Engineer: The target is a superfamily II DNA or RNA helicase from Bacteroidota, possibly a single domain: MSDFSDWEVIDTYSTRQAVEDGFLVRVDQKISKEAGIKYPVYLTRAVWDKYVELPKDFGGVQDLDGRLWDVLFMFMFAARSCDSSTLMYKLNVVLADKGDWEPNEEVDPDLDHNRTIRLVTLKSVIQAQDFDDPSPAIFIMKPSED

The starting binder is an antibody Fv: VH: QVQLQESGPGLVKPSETLSLTCTVSGFSHSYIQIHWVRQAPGKGLEWLGVISTSGLILYNTPFTSRLTISVDTSKNQFSLKLSSVTAADTAVYYCARWQGQALQHWGQGTLVTVSS VL: EIVLTQSPDFQSVTPKEKVTITCRASQSVSKYLHWYQQKPDQSPKLLIKHASTLMSGIPSRFSGSGSGTDFTLTINSLEAEDAATYYCQQDYSPDFTFGQGTKLEIK

A model of the two together, with the target as the first chain:
């Protein structure tokens, strides 16, 4: 190993830096605590932009706080029954039918309604909040993300 | 101050669709999560499902083929439809609001009788 | 499905006595068990959430304990107005379930 210090630098991209760069969104702790989640919660930009924050012309029936609540509510139940630090869970999300379906999205046959409701699969990981902070935090992302 | 009020037909014929409305008032929050629970005469409580103003919908598994829950967010009105009813669906139907991690606020309930 | 079994189904009690109602879950529900009171012709009223947290406005003679599979609701010094049916309920899983109920009557 020609340079051990270069290896350590490569491994230290921090949660703080990811939030500053916009790759992660930190959930307001007031909202996560109301949902019964005692750890800090981070969503990836991809999850936030598609399933939480909608352009105003799509959100006639929903608002941003309500969509965030649904993501956290379904996580809360999935976490109660899971022994693993990584879990998959599903929720229904109202999305505009623009043909922008992703691999983690499907029609829920039990709802049997129009195609504006998608059953979305998300992944959560419980791990240290940051490189220098061993306290636990929750990271919610698409299944294809790391 | 939070108030929930169920309304419905009282009497429904077998094989028809039972339709109920729950109106929620007494707060200004845009997010509302409402659960439906029923109680057959002389029996215990049975959870039917949940809906939120943001699109969350879950049904109790035995009801997935017959039950539809919906919301009109402009009126804060939540609706329940149960198709193909039988006498076994005779019950008092409640709506209850999830808050503080529990079913904290309940409506007064409405009796629906399934009879010819 | 998580089954909640209450004991007893029925109890006739004297005012001022201590009353204990149990709820047993078919699998662990951790602390995610709640207690409700239902008086005749009324809707259920939340007494205790998460096994032991007494709700605002509920008399301090009510208390709850337990975790996992075994839970207890206790009424210290029963009042006449406590004549009602009591239900436990779990929300450990999204398919919420209730116990069958325990009816208390005053002698």
């Amino acid at each position: 190993m020609s340079d051990f210090s270069d290896w350590e630098v490569i491994d230290t991209y921090s949660t703080r830096q990811a939030v500053e760069d916009g790759f992660l969104v930190r959930v307001d702790q007031k909202i996560s605590k109301e949902a019964g989640i005692k750890y800090p919660v981070y969503l990836t930009r991809a999850v936030w932009d598609k399933y939480v924050e909608l352009p105003k012309d799509f959100g006639g029936v929903q608002d941003l706080d309500g969509r965030l609540w649904d993501v956290l509510f379904m996580f809360m139940f999935a976490a109660r029954s899971c022994d693993s630090s990584t879990l998959m869970y599903k929720l229904n999300v109202v999305l505009a039918d623009k043909g922008d379906w992703e691999p983690n999205e499907e029609v829920d046959p039990d709802l049997d309604h129009n195609r504006t409701i998608r059953l979305v699969t998300l992944k959560s990981v419980i791990q240290a909040q940051d490189f220098d902070d061993p306290s636990p935090a929750i990271f919610i992302m698409k299944p294809s993300e790391d | 101050q939070v108030q929930l009020q169920e309304s419905g037909p009282g009497l429904v014929k077998p094989s028809e669709t039972l339709s109920l409305t729950c109106t929620v008032s007494g707060f200004s929050h845009s997010y509302i999560q409402i659960h439906w629970v029923r109680q057959a005469p002389g029996k215990g409580l049975e959870w039917l499902g949940v809906i939120s103003t943001s699109g969350l919908i879950l049904y109790n598994t035995p009801f997935t083929s017959r039950l539809t829950i919906s919301v009109d967010t402009s009126k804060n009105q939540f609706s329940l439809k149960l198709s193909s009813v039988t006498a076994a669906d005779t019950a008092v139907y409640y709506c209850a609001r999830w808050q503080g991690q529990a079913l904290q606020h309940w409506g007064q309930g409405t009796l629906v009788t399934v009879s010819s | 499905e998580i089954v909640l079994t209450q004991s007893p189904d029925f109890q006739s009690v004297t005012p001022k006595e201590k009353v204990t109602i149990t709820c047993r879950a078919s699998q662990s529900v951790s602390k995610y068990l709640h207690w409700y009171q239902q008086k005749p012709d009324q809707s259920p009223k939340l007494l205790i959430k998460h096994a032991s947290t007494l709700m605002s406005g509920i008399p301090s003679r009510f208390s709850g304990s337990g975790s996992g599979t075994d839970f207890t609701l206790t009424i210290n010094s029963l009042e006449a107005e406590d004549a009602a049916t009591y239900y436990c309920q779990q929300d450990y899983s999204p398919d919420f379930t209730f116990g069958q109920g325990t009816k208390l009557e005053i002698k």

How does it sit?

Analyst: These structures and binding effects are model predictions, so experiments might show otherwise. Numbering is sequential along each chain; binder residues are marked VH or VL, and unmarked ones are the target's.

The Fv lies along a target helix. VH Y31, VH S52 and VH S54 hydrogen-bond to D70, while VH L56 and VH W98 meet F73. Further along, VL CDR3 covers F77 and forms a salt bridge with R80. Beside the helix, VH I57 bonds through its backbone to strand residue N92.

Engineer: The first trial pairs VH W98Y with VL S93T. The tryptophan rests on F73, and the serine grazes F77. Assess whether the pair damages binding.

Analyst: It doesn't; predicted binding improves, and this becomes the reference, the best design so far and the base for further edits. Tyrosine keeps the F73 contact, threonine still grazes F77, and VH Y31 gains a hydrogen bond to W69. The smaller ring may fit more comfortably, though neither edit is tested alone.

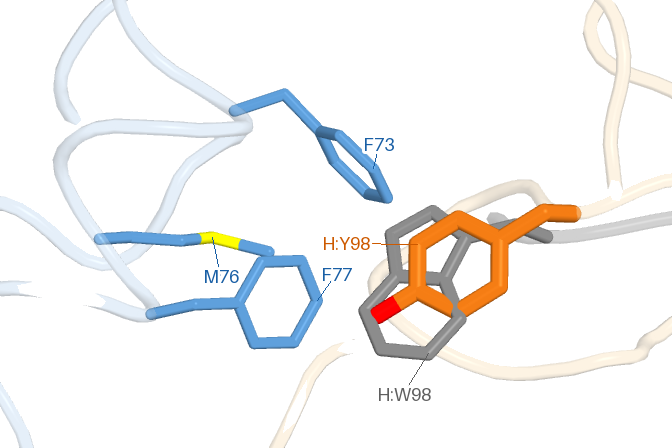
VH W98Y near F73, M76 and F77, with the old side chain gray, the new one orange and target residues blue. Only one of the repeated predictions is pictured each time, with dashes for its possible hydrogen bonds; only those that persist from model to model count as bonds in the text.

Engineer: Next come VH H29D and VH G55E. The histidine has no stable contact, and the glycine only brushes Q62, D70, N92 and V94. Does binding get worse or better?

Analyst: Better, most likely, and both edits join the reference. Aspartate makes no lasting contact either, but glutamate lies against V94. The starting bond from VH I57 to N92 reappears, while VH Y31 loses its bond to W69. Adding a side chain may steady the loop against the strand.

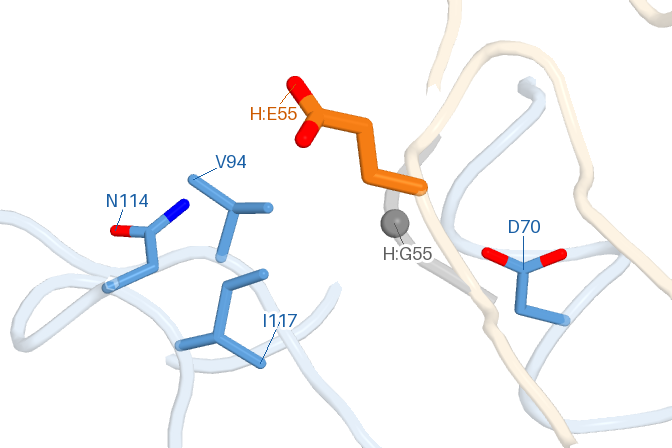
VH G55E with target D70, V94, N114 and I117.

Engineer: VH L56N replaces the leucine against D70, F73 and M74, and VL T93N the threonine skimming F77. Tell me whether this variant gains or loses affinity.

Analyst: It loses a great deal of predicted affinity. VH N56 bonds to the N92 backbone but leaves F73, and VH S54 loses R67 and its D70 bond. VL N93 only skims F77 and S81. A polar amide is probably a poor cover for the hydrophobic patch under the leucine.

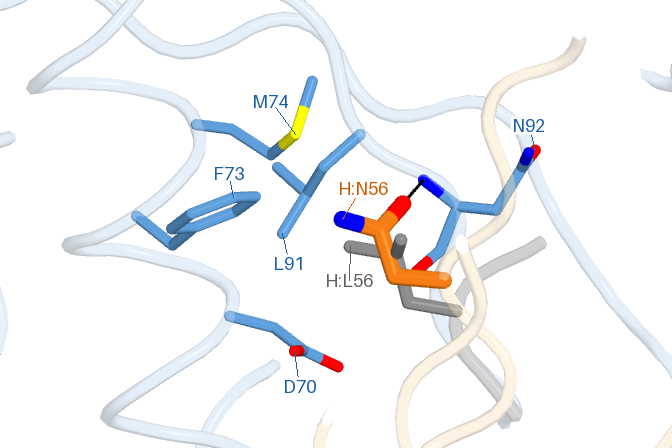
VH L56N with target D70, F73, M74 and N92.

Engineer: VH Y31 lies on G66 and W69 and bonds to D70; VH Q101 touches A35. Were the binder to carry VH Y31A and VH Q101I, how would it fare?

Analyst: Likely far worse than the reference. Alanine keeps only W69, and isoleucine finds no stable partner. VH S54 trades its D70 bond for one to the R67 backbone, and VH L56 slips off F73. Removing the ring may loosen the fit along the helix, though either edit could contribute.

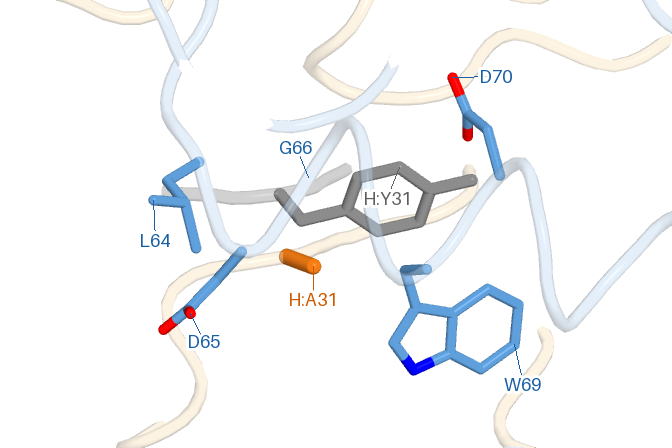
VH Y31A with target G66, W69 and D70.

Engineer: VH Y98I and VH Q101H change the residues touching F73 and A35, respectively. Gain, loss or no change?

Analyst: A large predicted loss. Histidine reaches M76, but isoleucine holds nothing steadily. The VL D91 salt bridge to R80 and the VL Y92 contact with S81 also go. A short, branched side chain may be unable to reach F73 as either aromatic ring does.

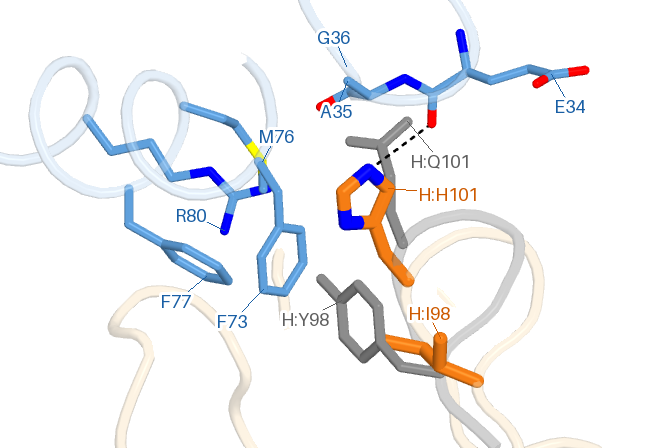
VH Y98I and VH Q101H with target A35, F73, M76 and R80.

Engineer: VH Y59 leans on L111, and VL D91 holds R80 by a salt bridge and a backbone hydrogen bond. Real talk, are VH Y59E and VL D91Y bad news?

Analyst: Yes, modelled binding suffers. Glutamate hardly reaches L111, and the new tyrosine keeps only the backbone bond to R80. VH S54 loses its D70 bond, and VL Y92 leaves S81. Reduced hydrophobic packing and the missing charge pair are both plausible causes.

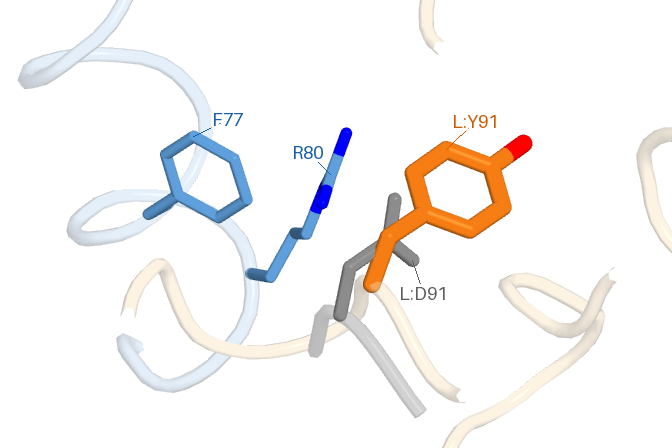
VL D91Y with target F77 and R80.

Engineer: Now VH Q33L accompanies VH L56N. The glutamine touches F73; the leucine it is paired with in this trial covers D70, F73 and M74. Assess whether these edits damage binding.

Analyst: They do; predicted binding suffers badly. VH L33 meets W69 and F73, while VH N56 bonds to D70 and the N92 backbone and touches M74 and L91. However, VH S54 loses R67 and its G66 bond, and VH E55 leaves V94. The new hydrogen bonds apparently cannot replace the original leucine's fit.

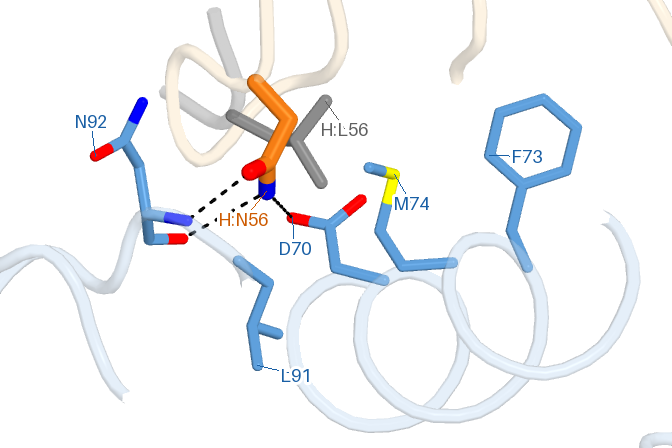
VH L56N with target D70, M74, L91 and N92.

Engineer: VH Q101M replaces the glutamine on A35, and VL D91F the aspartate paired with R80. Can you tell me whether binding gets worse or better?

Analyst: Most likely neither, so the reference stands. Methionine settles against G36 and M76. Phenylalanine keeps the backbone bond to R80 and adds F77, while VL Y92 leaves S81. New hydrophobic contacts may offset the lost salt bridge, or that bridge may matter little.

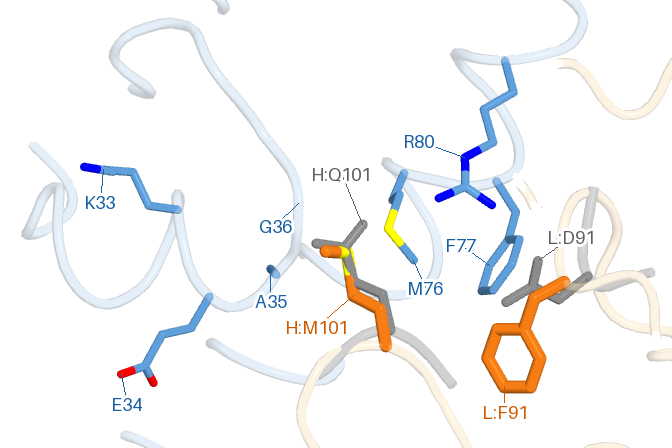
VH Q101M and VL D91F with target G36, M76, F77 and R80.

Engineer: VH S54 nestles against G66 and R67, bonding to the G66 backbone and D70. VL P94 touches M74 and F77. Do VH S54K and VL P94M together gain or lose affinity?

Analyst: They lose affinity in the prediction. Lysine stays against G66 and R67 but exchanges serine's bonds for one to the D63 backbone. Methionine meets F73 and F77, leaving M74. A small hydroxyl probably suits this spot on the helix better, though losing proline's rigidity could also matter.

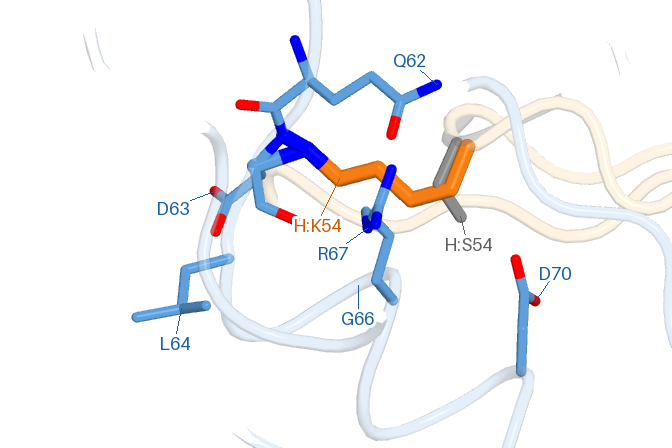
VH S54K with target D63, G66, R67 and D70.

Engineer: VH L56 and VH Y98 both touch F73, and the leucine also meets D70 and M74. How would a binder carrying VH L56D and VH Y98I fare?

Analyst: Likely far below the reference. No reliable bound arrangement emerges, so contacts cannot explain it. Chemically, aspartate could repel D70 and would be costly to bury against F73 and M74.

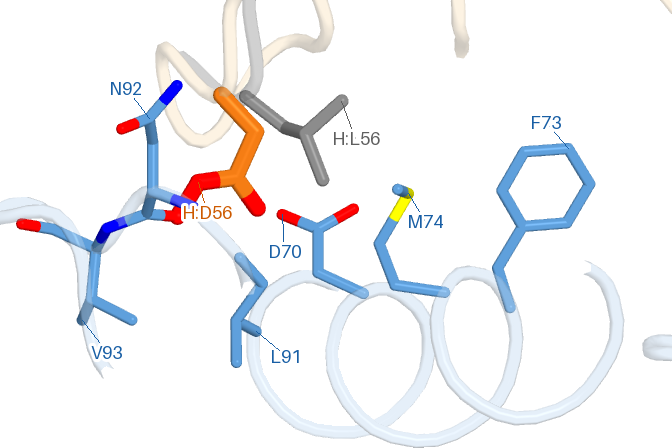
VH L56D with target D70, F73 and M74.

Engineer: VH L56R changes that same leucine, and VH I57S the neighbour that touches L111 and bonds to N92. Gain, loss or no change?

Analyst: A steep computed loss. Arginine touches D70 and M74 but misses F73, and serine has no lasting contact. VH L58 leaves M74, and VH S54 loses R67 and its G66 bond. Making both hydrophobic residues polar seems to unsettle much of VH CDR2.

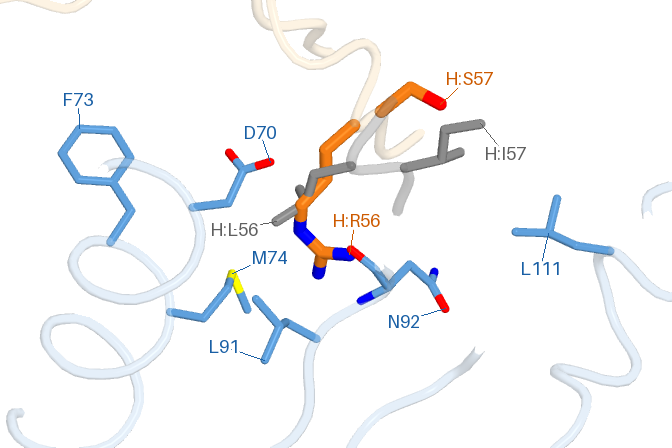
VH L56R and VH I57S with target D70, F73, N92 and L111.

Engineer: VH E55 rests on V94, and VH I57 holds N92 and L111. Frankly, are VH E55L and VH I57R bad news for binding?

Analyst: Yes, it is expected to fall sharply. Leucine keeps V94 and adds V61, but arginine only brushes N92 and L111, without the backbone bond. VH Y59 also leaves L111. The long, charged side chain may fit poorly beside that target leucine.

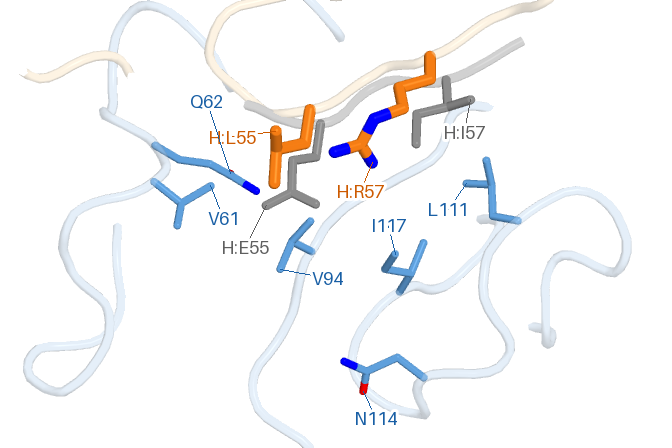
VH E55L and VH I57R with target V61, V94 and L111.

Engineer: VH I57V shortens the residue at N92 and L111, and VL D91L replaces the charged partner of R80. Assess whether that damages binding.

Analyst: It does; predicted binding drops a long way. Valine keeps L111 but loses the N92 bond, and leucine retains only the backbone bond to R80. Since phenylalanine also removes the salt bridge in a neutral trial, the N92 bond is a suspect, but these modest contact changes don't fully explain the drop.

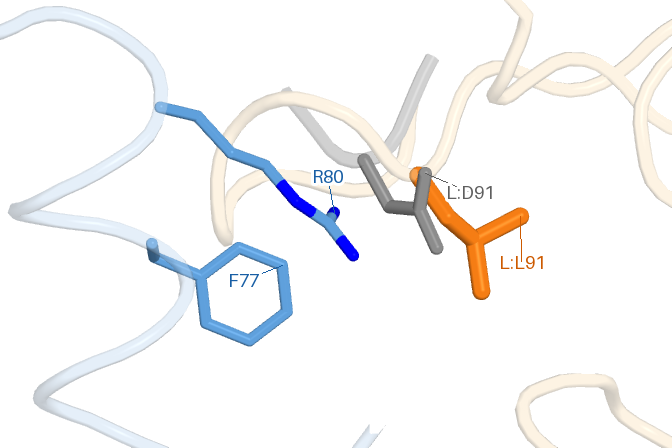
VL D91L with target F77 and R80.

Engineer: VL Y92 lies against R80 and S81 and bonds to the R80 backbone, while VL F96 touches F77. Is binding worse or better with VL Y92F and VL F96L?

Analyst: Most likely neither, and the reference stays. The new phenylalanine keeps the packing without the hydrogen bond, and leucine has no steady hold on F77. Both lost interactions appear dispensable in this combination.

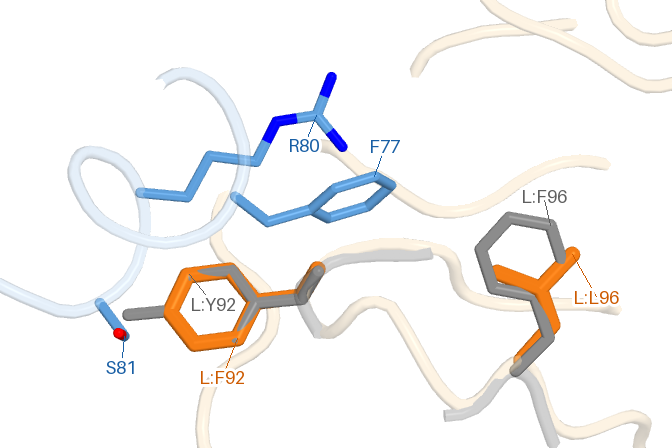
VL Y92F and VL F96L with target F77, R80 and S81.

Engineer: VH S52 bonds to D70, and VH L58 touches M74. Tell me whether the variant with VH S52R and VH L58F gains or loses affinity.

Analyst: It loses predicted affinity heavily. Arginine forms a salt bridge with D70 and touches F73, and phenylalanine keeps M74. But VH Y31 shifts from G66 and D70 toward I31 and D65, VH Q33 bonds to W69, and VH S54 loses its G66 bond. The extra bulk may crowd the interface despite the favorable charge.

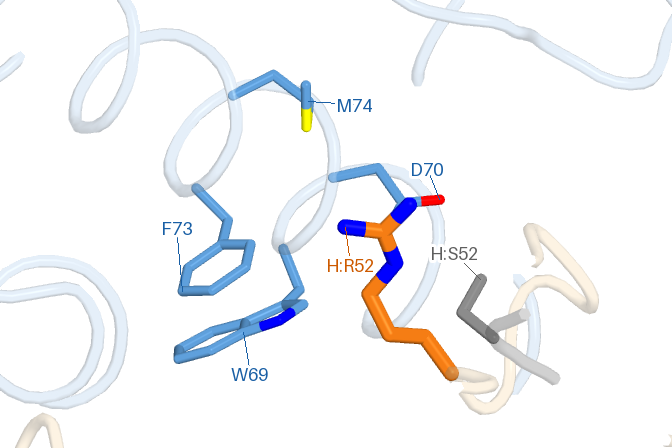
VH S52R with target W69, D70, F73 and M74.

Engineer: Neither VH G100 nor VL D95 touches the target consistently. Were the binder to carry VH G100R and VL D95S, how would it fare?

Analyst: Likely better than the reference, so both edits are kept. Arginine bonds through its backbone to E34, while serine makes no stable contact. VH Q101 gains M76, and VH Y31 gains I31 and D65 but loses its D70 bond. Both edits make the binder more positive, which may suit this acidic target.

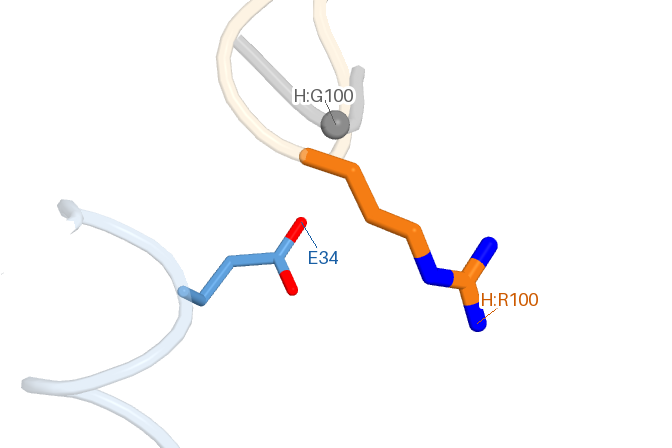
VH G100R with target E34.

Engineer: Which design is best overall?

Analyst: That one, predicted to bind far better than the start. It carries VH H29D, VH G55E, VH W98Y, VH G100R, VL S93T and VL D95S: VH: QVQLQESGPGLVKPSETLSLTCTVSGFSDSYIQIHWVRQAPGKGLEWLGVISTSELILYNTPFTSRLTISVDTSKNQFSLKLSSVTAADTAVYYCARYQRQALQHWGQGTLVTVSS VL: EIVLTQSPDFQSVTPKEKVTITCRASQSVSKYLHWYQQKPDQSPKLLIKHASTLMSGIPSRFSGSGSGTDFTLTINSLEAEDAATYYCQQDYTPSFTFGQGTKLEIK

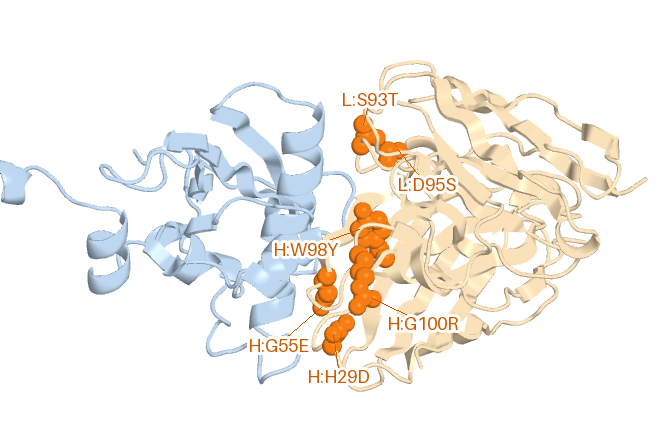
The whole final complex, with the target pale blue, the binder pale orange and side chains that differ from the start as orange spheres.

Engineer: What does this target want from a binder?

Analyst: Every trial pairs edits, so individual roles are inferred. The predictions favor leucine at VH 56 over F73 and M74, isoleucine at VH 57 beside N92 and L111, and aromatic rings at VH 31, VH 59 and VH 98. Around D70 they favor small hydrogen-bonding residues at VH 52 and VH 54. Glutamate at VH 55 and arginine at VH 100 accompany predicted gains at the edges.

VL CDR3 covers F77 and R80 with some latitude, though aspartate remains the safest choice at VL 91. The predictions disfavor polar or charged replacements at VH 56 and VH 57, long side chains crowding D70, and removing the VH rings that lie against the helix.